# Mutating a minibinder against an Azospirillum esterase

The starting design is a 67-residue minibinder that lays helices and a long loop across its target, an esterase/acetylhydrolase from Azospirillum.

Target sequence: MPLPHLSQRIAAGLPVRIVAIGSSSTAGAGASAPDRAYPARLAHYLGERFRNAEVMVLNRGINGETDDQTERRLDADALSAKPDLVIWQVGANTALRDGDQELSERSVRQGVARLRAAGVDVALMDLQYAPRMLEKAGAAPMLARIAGIAADQHVGLFRRFDAMRSLVEKRGMAMTDLIGPDGVHQNDGGYDCVARLLAAGIEDAVSIHNSGLGR

Starting design: MSEEEEDKGLFINPEEGGIDPEEAEGLLELLAKQAKSFEEFLKWARAYRINLSEEELRELYEELKKR

This is the structural model for those sequences.
Amino acid sequence: MPLPHLSQRIAAGLPVRIVAIGSSSTAGAGASAPDRAYPARLAHYLGERFRNAEVMVLNRGINGETDDQTERRLDADALSAKPDLVIWQVGANTALRDGDQELSERSVRQGVARLRAAGVDVALMDLQYAPRMLEKAGAAPMLARIAGIAADQHVGLFRRFDAMRSLVEKRGMAMTDLIGPDGVHQNDGGYDCVARLLAAGIEDAVSIHNSGLGR
Amino acid sequence: MSEEEEDKGLFINPEEGGIDPEEAEGLLELLAKQAKSFEEFLKWARAYRINLSEEELRELYEELKKR
């Protein structure tokens, strides 16, 4: 059950607090304004999908962070807000910089374990589908590491890389509809699309829980 | 296509089964392109819990390498 706490609060019509934490893709690098970054757009779409609950999404992104840096601030910047769900965007800077993927994996595993021990739902978000990421030999192994973490620790995974790839390669969008001129960071369209798909995935997970298991 | 079909498999629930290969087509193409061997491809595909046998993954790997 990847989102049991969130699902229970939604079913009860109680206020929901989500923390989005991570690096540039969370902070909103490339967006025209803070309200165009994915956390703000996610709050909008979740509000549409869960009309009987107030949904707040807090942005705790910091440009340039690696996963070990984000892990060190999980208490101060995520748990202190008493969230129902933490969405942790991981791996991107390590993959882009040919960095230490073992350190990234250990840090994310430790951080996920800490968040779960605090009773918080967790979902990971993987790499962006972007020209400069596609050039990196480290992209595939990082994607596999992130998927393995989510599976091993029984948390949600939003497959951002494949979601964005599908928009471009199967649904006729141009890469420039999603990624800005630096070939790395999402633009407003990219953040909006990611938020819309993530909201749909969260709603689907909540719907499965509330229709089949919970009372 | 409906939004529900387009969103299938994008958010993995780890308490359910694995991913069907049609839900991960682009991921599998990337993994095959970047893998140095079938063994590496298999390791990565298993991390994603792709719903294929090792034999089916080998056939898929060989097909994807031809592209």

The binder's first helix offers glutamates to target R49, R171 and R196. In the loop, binder L10 and I12 form backbone hydrogen bonds with target R159 and L157, while binder F11 rests among hydrophobic target residues, including F158 and L198. The second and third helices cover an alanine-rich stretch around target A140 and A144.

All structures and effects on binding come from computational prediction, not measurement. Each candidate is compared with its parent, the best design so far.

## 1. E6R/N13D

What happens when a first-helix charge is reversed and the loop gains an acid?

E6R/N13D comes out behind in the prediction. Binder E6 forms a salt bridge with target R171, and N13 touches target P2. The model cannot place the candidate reliably, so neither mutation can be singled out.

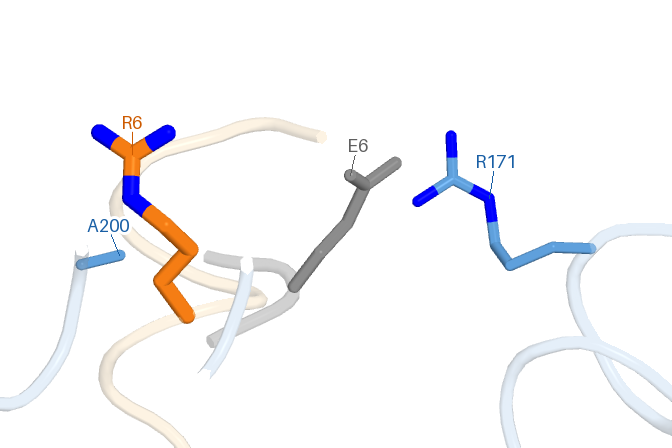
E6R near target R171 and A200, with the old side chain gray, the new one orange and target residues blue. In every panel, a dashed line is a polar contact in that particular model; the text counts only contacts that most of the models share.

## 2. L30N

How does a small amide do in place of a second-helix leucine?

L30N is expected to reduce affinity. Binder L30 lies against target A140 and F161, and the candidate has no dependable placement. Asparagine is probably too polar for this hydrophobic patch.

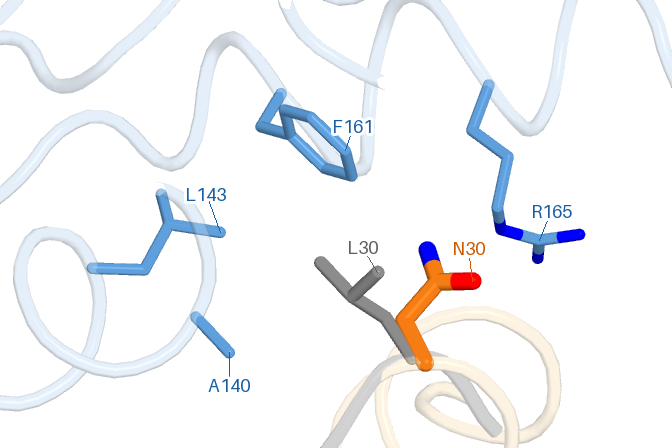
L30N laid onto the parent's pose, near target A140, L143 and F161.

## 3. L10Y/I12S

What follows when two aliphatic loop residues give way to hydroxyl-bearing ones?

L10Y/I12S is expected to enhance affinity and becomes the parent. Both positions keep their backbone hydrogen bonds. Binder Y10 adds contact with target F158, D162 and S166, hydrogen bonding to the last, while S12 trades nonpolar contact for a hydrogen bond to target R159. Elsewhere, binder E4 and D7 gain salt bridges, and E23 loses its backbone bond to target R159. Either mutation could supply the gain.

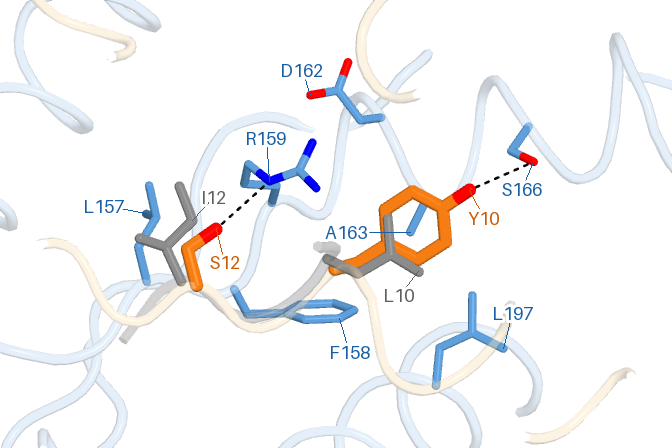
L10Y/I12S with target L157, F158, R159, D162 and S166.

## 4. Y10I/F11P

How does the loop respond to isoleucine and proline in place of its aromatics?

Y10I/F11P falls far behind in the prediction, with no trustworthy binding arrangement. It removes both the tyrosine's hydrogen bond to target S166 and the phenyl ring seated among target L157, F158 and L198. Proline may also distort the neighboring backbone pairing.

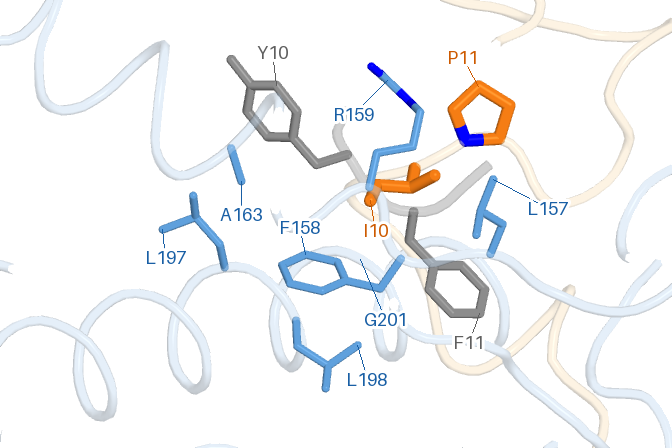
Y10I/F11P laid onto the parent's pose, near target L157, F158, R159 and L198.

## 5. Y10V/N13S

What do smaller side chains at loop positions 10 and 13 do?

Y10V/N13S is less likely to bind, by the model, which leaves its placement uncertain. Valine cannot reproduce the tyrosine's hydrogen bond to target S166, and serine may alter the contact of binder N13 with target P2. Either could matter.

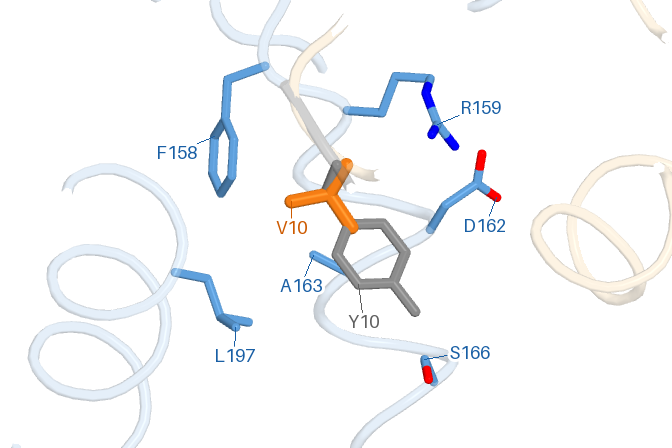
Y10V beside target F158, R159, A163 and S166.

## 6. G26E/Y48I

What comes of an acid in the second helix and an isoleucine in the third?

G26E/Y48I is expected to reduce affinity. In the parent, G26 only grazes target R165, while Y48 leans on target A147 and R159. Glutamate could in principle pair with target R165, but no reliable complex emerges to show it. Crowding at position 26 or loss of the tyrosine ring may be responsible.

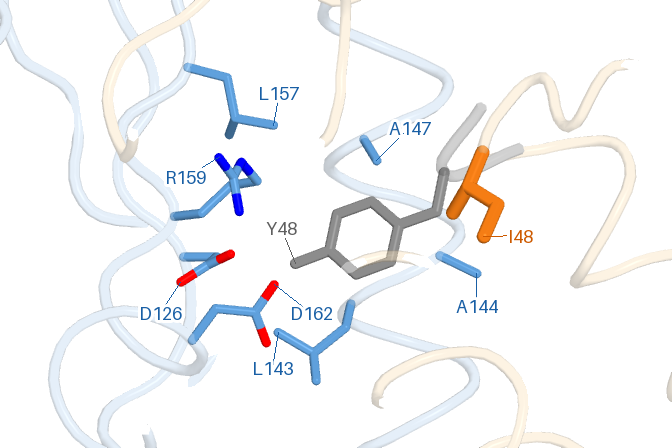
Y48I near target L143, A147 and R159.

## 7. E6K/E25K

What if two salt-bridging glutamates become lysines?

E6K/E25K comes out about level in the prediction, and the parent stays. Binder K6 loses the bridge to target R171 and merely brushes it, while K25 loses the bridge to target K170 and finds no lasting partner. These bridges appear dispensable. That casts suspicion on N13D in candidate 1, although the parent and the substitution at position 6 differ there.

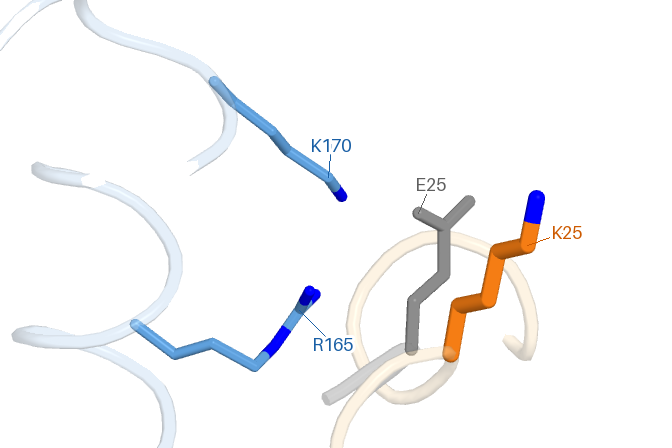
E25K near target R165 and K170.

## 8. F11P/L31F

How does the design fare when the loop loses a phenylalanine and the second helix gains one?

F11P/L31F comes out behind in the prediction and cannot be positioned with confidence. Binder L31 touches target A140, whereas F11 fills a broad hydrophobic site around target F158 and L198. F11P, shared with candidate 4, is the likelier cause, but this pair isolates neither mutation.

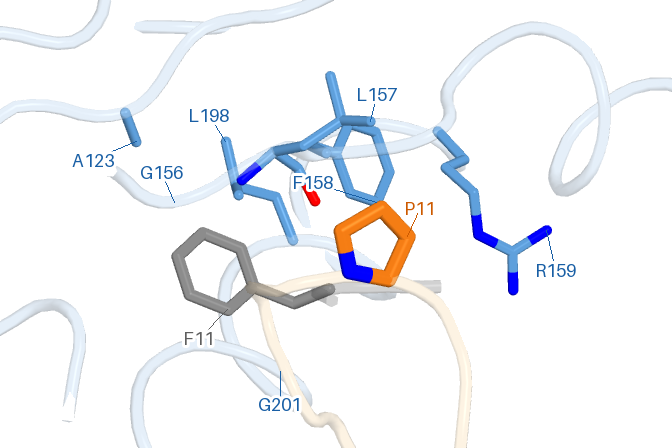
F11P laid onto the parent's pose, near target A123, L157, F158 and L198.

## 9. K8R

Does the kind of positive side chain at position 8 matter?

K8R leaves predicted affinity about unchanged and is not kept. Arginine, like lysine, lies against target A200 and forms a salt bridge with target D204, so either base seems to serve this first-helix site. New contacts elsewhere bring no clear advantage.

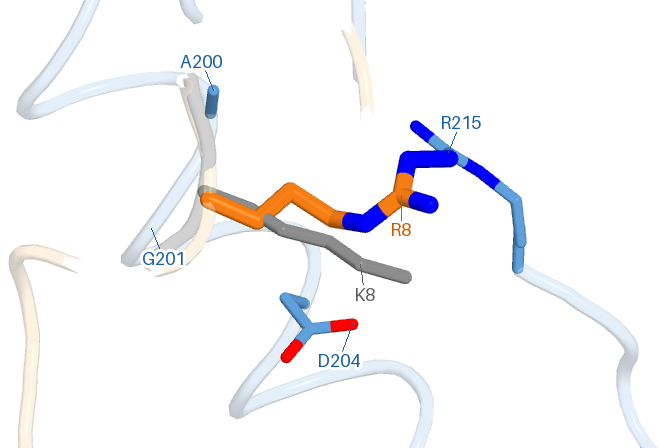
K8R beside target A200 and D204.

## 10. L30Q/W44L

What is the effect of glutamine in the second helix with leucine in the third?

By the model, L30Q/W44L is less likely to bind, and its position is unresolved. Binder L30 covers target A139, A140 and F161, and W44 covers target A140, P141 and A144. As with L30N, an amide probably suits this nonpolar surface poorly, though losing the broad indole may also contribute.

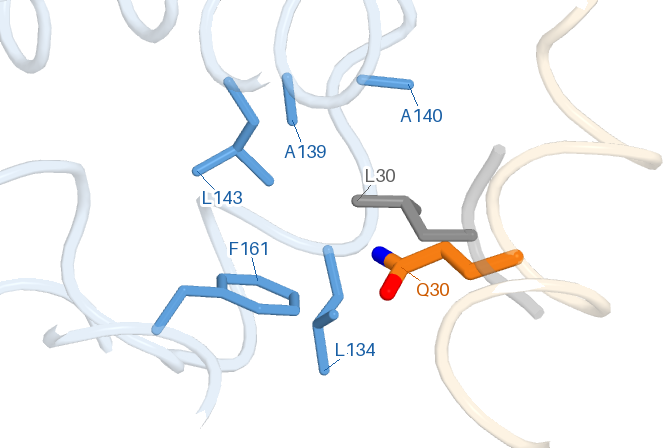
L30Q laid onto the parent's pose, near target A139, A140 and F161.

## 11. Y10H/E25S

How does a smaller ring at position 10 do alongside serine at 25?

Y10H/E25S is expected to reduce affinity and yields no credible complex. The bridge from binder E25 to target K170 looks expendable in candidate 7, which points toward Y10H. Histidine, shorter and more polar, may not match tyrosine's reach from target F158 to S166.

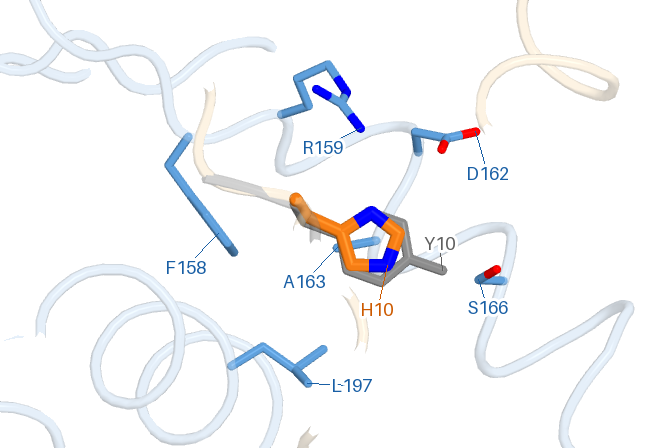
Y10H with target F158, D162, A163 and S166.

## 12. S12T/E25Y

What do an extra methyl in the loop and a ring in the second helix bring?

S12T/E25Y roughly ties with the parent in the prediction and is set aside. Binder T12 preserves serine's hydrogen bonds to target L157 and R159. Y25 gives up the bridge to target K170 without a stable replacement, and binder E4 and E6 also lose bridges, again suggesting that these charge pairs add little.

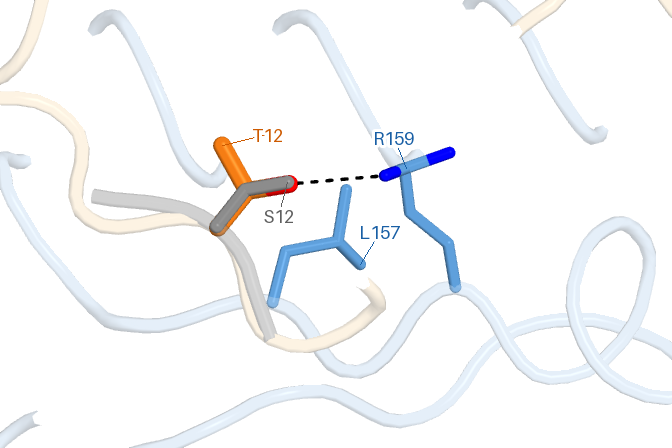
S12T beside target L157 and R159.

## 13. E3I/Y48K

What happens with isoleucine near the N-terminus and lysine in the third helix?

E3I/Y48K trails the parent in the prediction, with no settled placement. In the parent, E3 pairs with target R171, and Y48 contacts target A147 and R159. Lysine could be repelled by target R159, but loss of the ring would also fit candidate 6. E3I may share the responsibility.

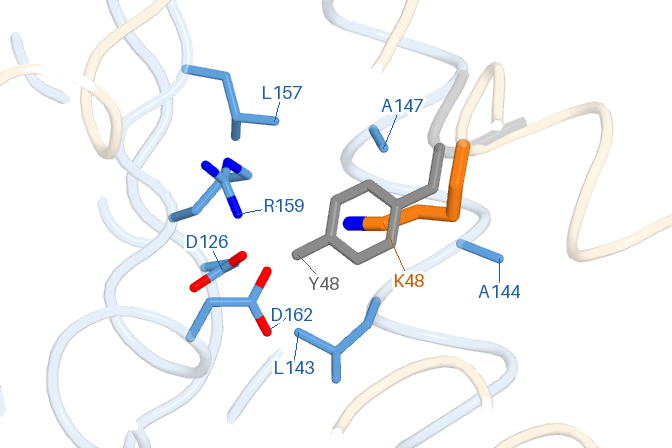
Y48K near target A147, R159 and D162.

## 14. K8M/P14K

What results when the first helix loses a lysine and the loop gains one?

K8M/P14K is less likely to bind, by the model, and its contacts cannot be read reliably. Methionine cannot keep the salt bridge from binder K8 to target D204. Replacing binder P14, which touches target A151 and V155, may also loosen the loop.

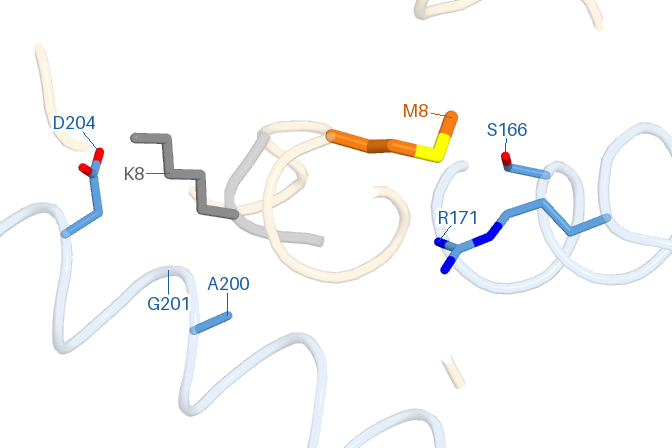
K8M laid onto the parent's pose, near target A200 and D204.

## 15. G9A/E23Q

How do an added methyl and a neutralized acid play out near target R159?

G9A/E23Q comes out far ahead in the prediction and becomes the parent. Binder A9 keeps glycine's backbone hydrogen bond to target R159, and Q23 bonds through its backbone to the same arginine, which E23 hardly reaches. Binder Y10 gains contact with target R159 while leaving target L197. Alanine may steady the end of the first helix, and glutamine may help the loop settle, but their contributions cannot be separated.

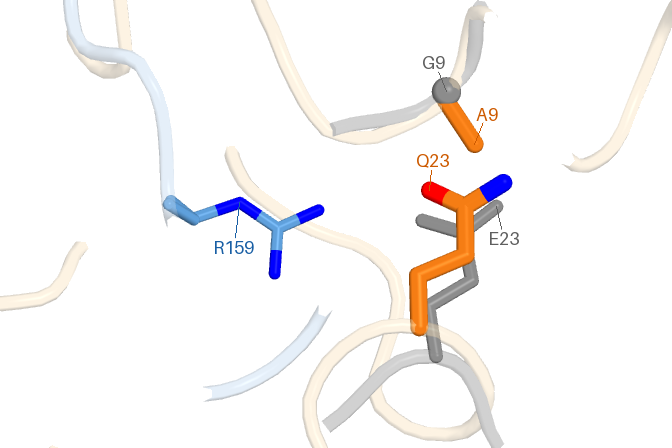
G9A/E23Q around target R159.

## 16. D7R/I19V

What follows from reversing the charge at 7 and trimming loop residue 19?

D7R/I19V is expected to reduce affinity. Binder D7 forms salt bridges with target R171 and R196. R7 still touches target L197, but loses those bridges and sits near the positive target R49. Since V19 retains isoleucine's contact with target R159, the charge reversal is the more plausible cause.

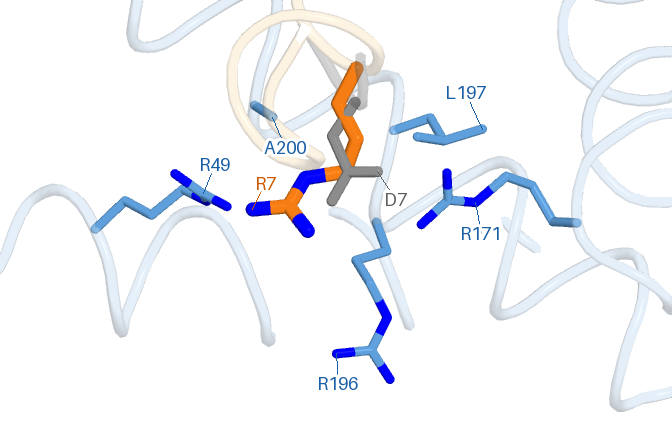
D7R among target R49, R171, R196 and L197.

## 17. L31F

What does phenylalanine at position 31 do on its own?

L31F is expected to enhance affinity greatly and is carried forward. Where leucine touches target A140, phenylalanine spans target A140 and A144. The small alanine side chains probably leave room for a broad ring to cover more nonpolar surface. This strengthens the case against F11P in candidate 8, although the parent differs.

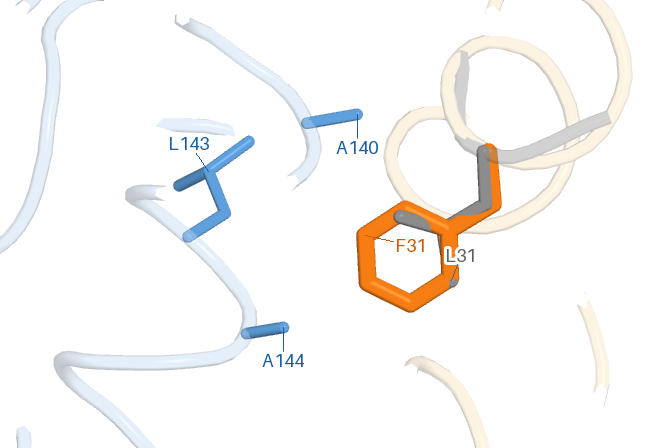
L31F beside target A140, L143 and A144.

## 18. Y10A

What happens when side chain 10 is cut back to a methyl?

Y10A comes out behind in the prediction. Binder A10 keeps the backbone pairing with target R159 and still touches target F158, but loses contact with target D162 and A163 and the hydrogen bond to target S166. The tyrosine side chain therefore appears to contribute, through its ring, its hydroxyl or both.

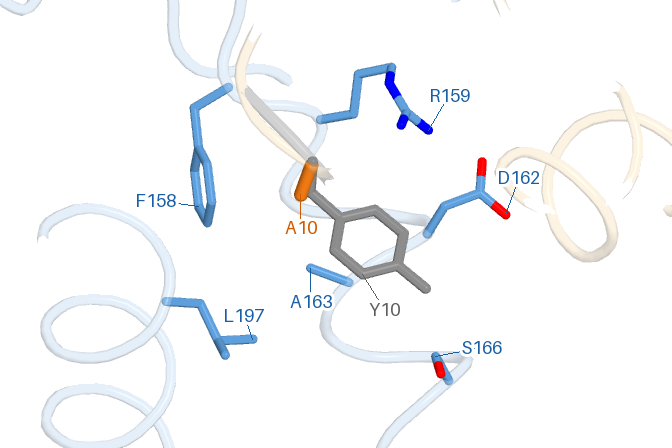
Y10A with target F158, R159, D162, A163 and S166.

## What this target wants from a binder

The best design is candidate 17, which carries G9A/L10Y/I12S/E23Q/L31F and comes out far ahead of the start in the prediction.

Final design: MSEEEEDKAYFSNPEEGGIDPEQAEGLLELFAKQAKSFEEFLKWARAYRINLSEEELRELYEELKKR

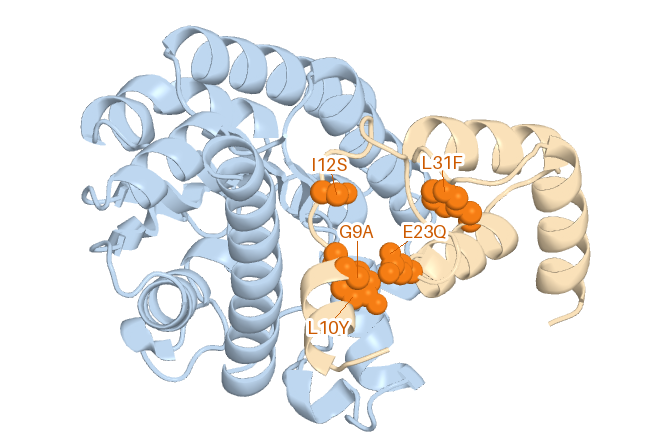
The whole final complex, with the target pale blue, the binder pale orange and side chains that differ from the start as orange spheres.

The predictions favor a loop that pairs its backbone with target L157 and R159. It carries tyrosine at 10 to reach target S166, phenylalanine at 11 for the hydrophobic site, and serine or threonine at 12. Binder A9 and Q23, both bonding to target R159 through their backbones, are favored as a pair.

Over the target's alanine-rich helix, the predictions favor large hydrophobic side chains. The evidence is clearest for binder L30 and F31, while support for W44 and Y48 comes only from combined mutations. In the first helix, they appear to favor an acid at 7 facing the target's arginines and a base at 8 facing target D204. Binder positions 6 and 25 seem tolerant.

The changes to avoid, by the model, are a polar residue at 30 and a small one at 10, and probably also proline at 11, a positive charge at 7 and loss of the ring at 48.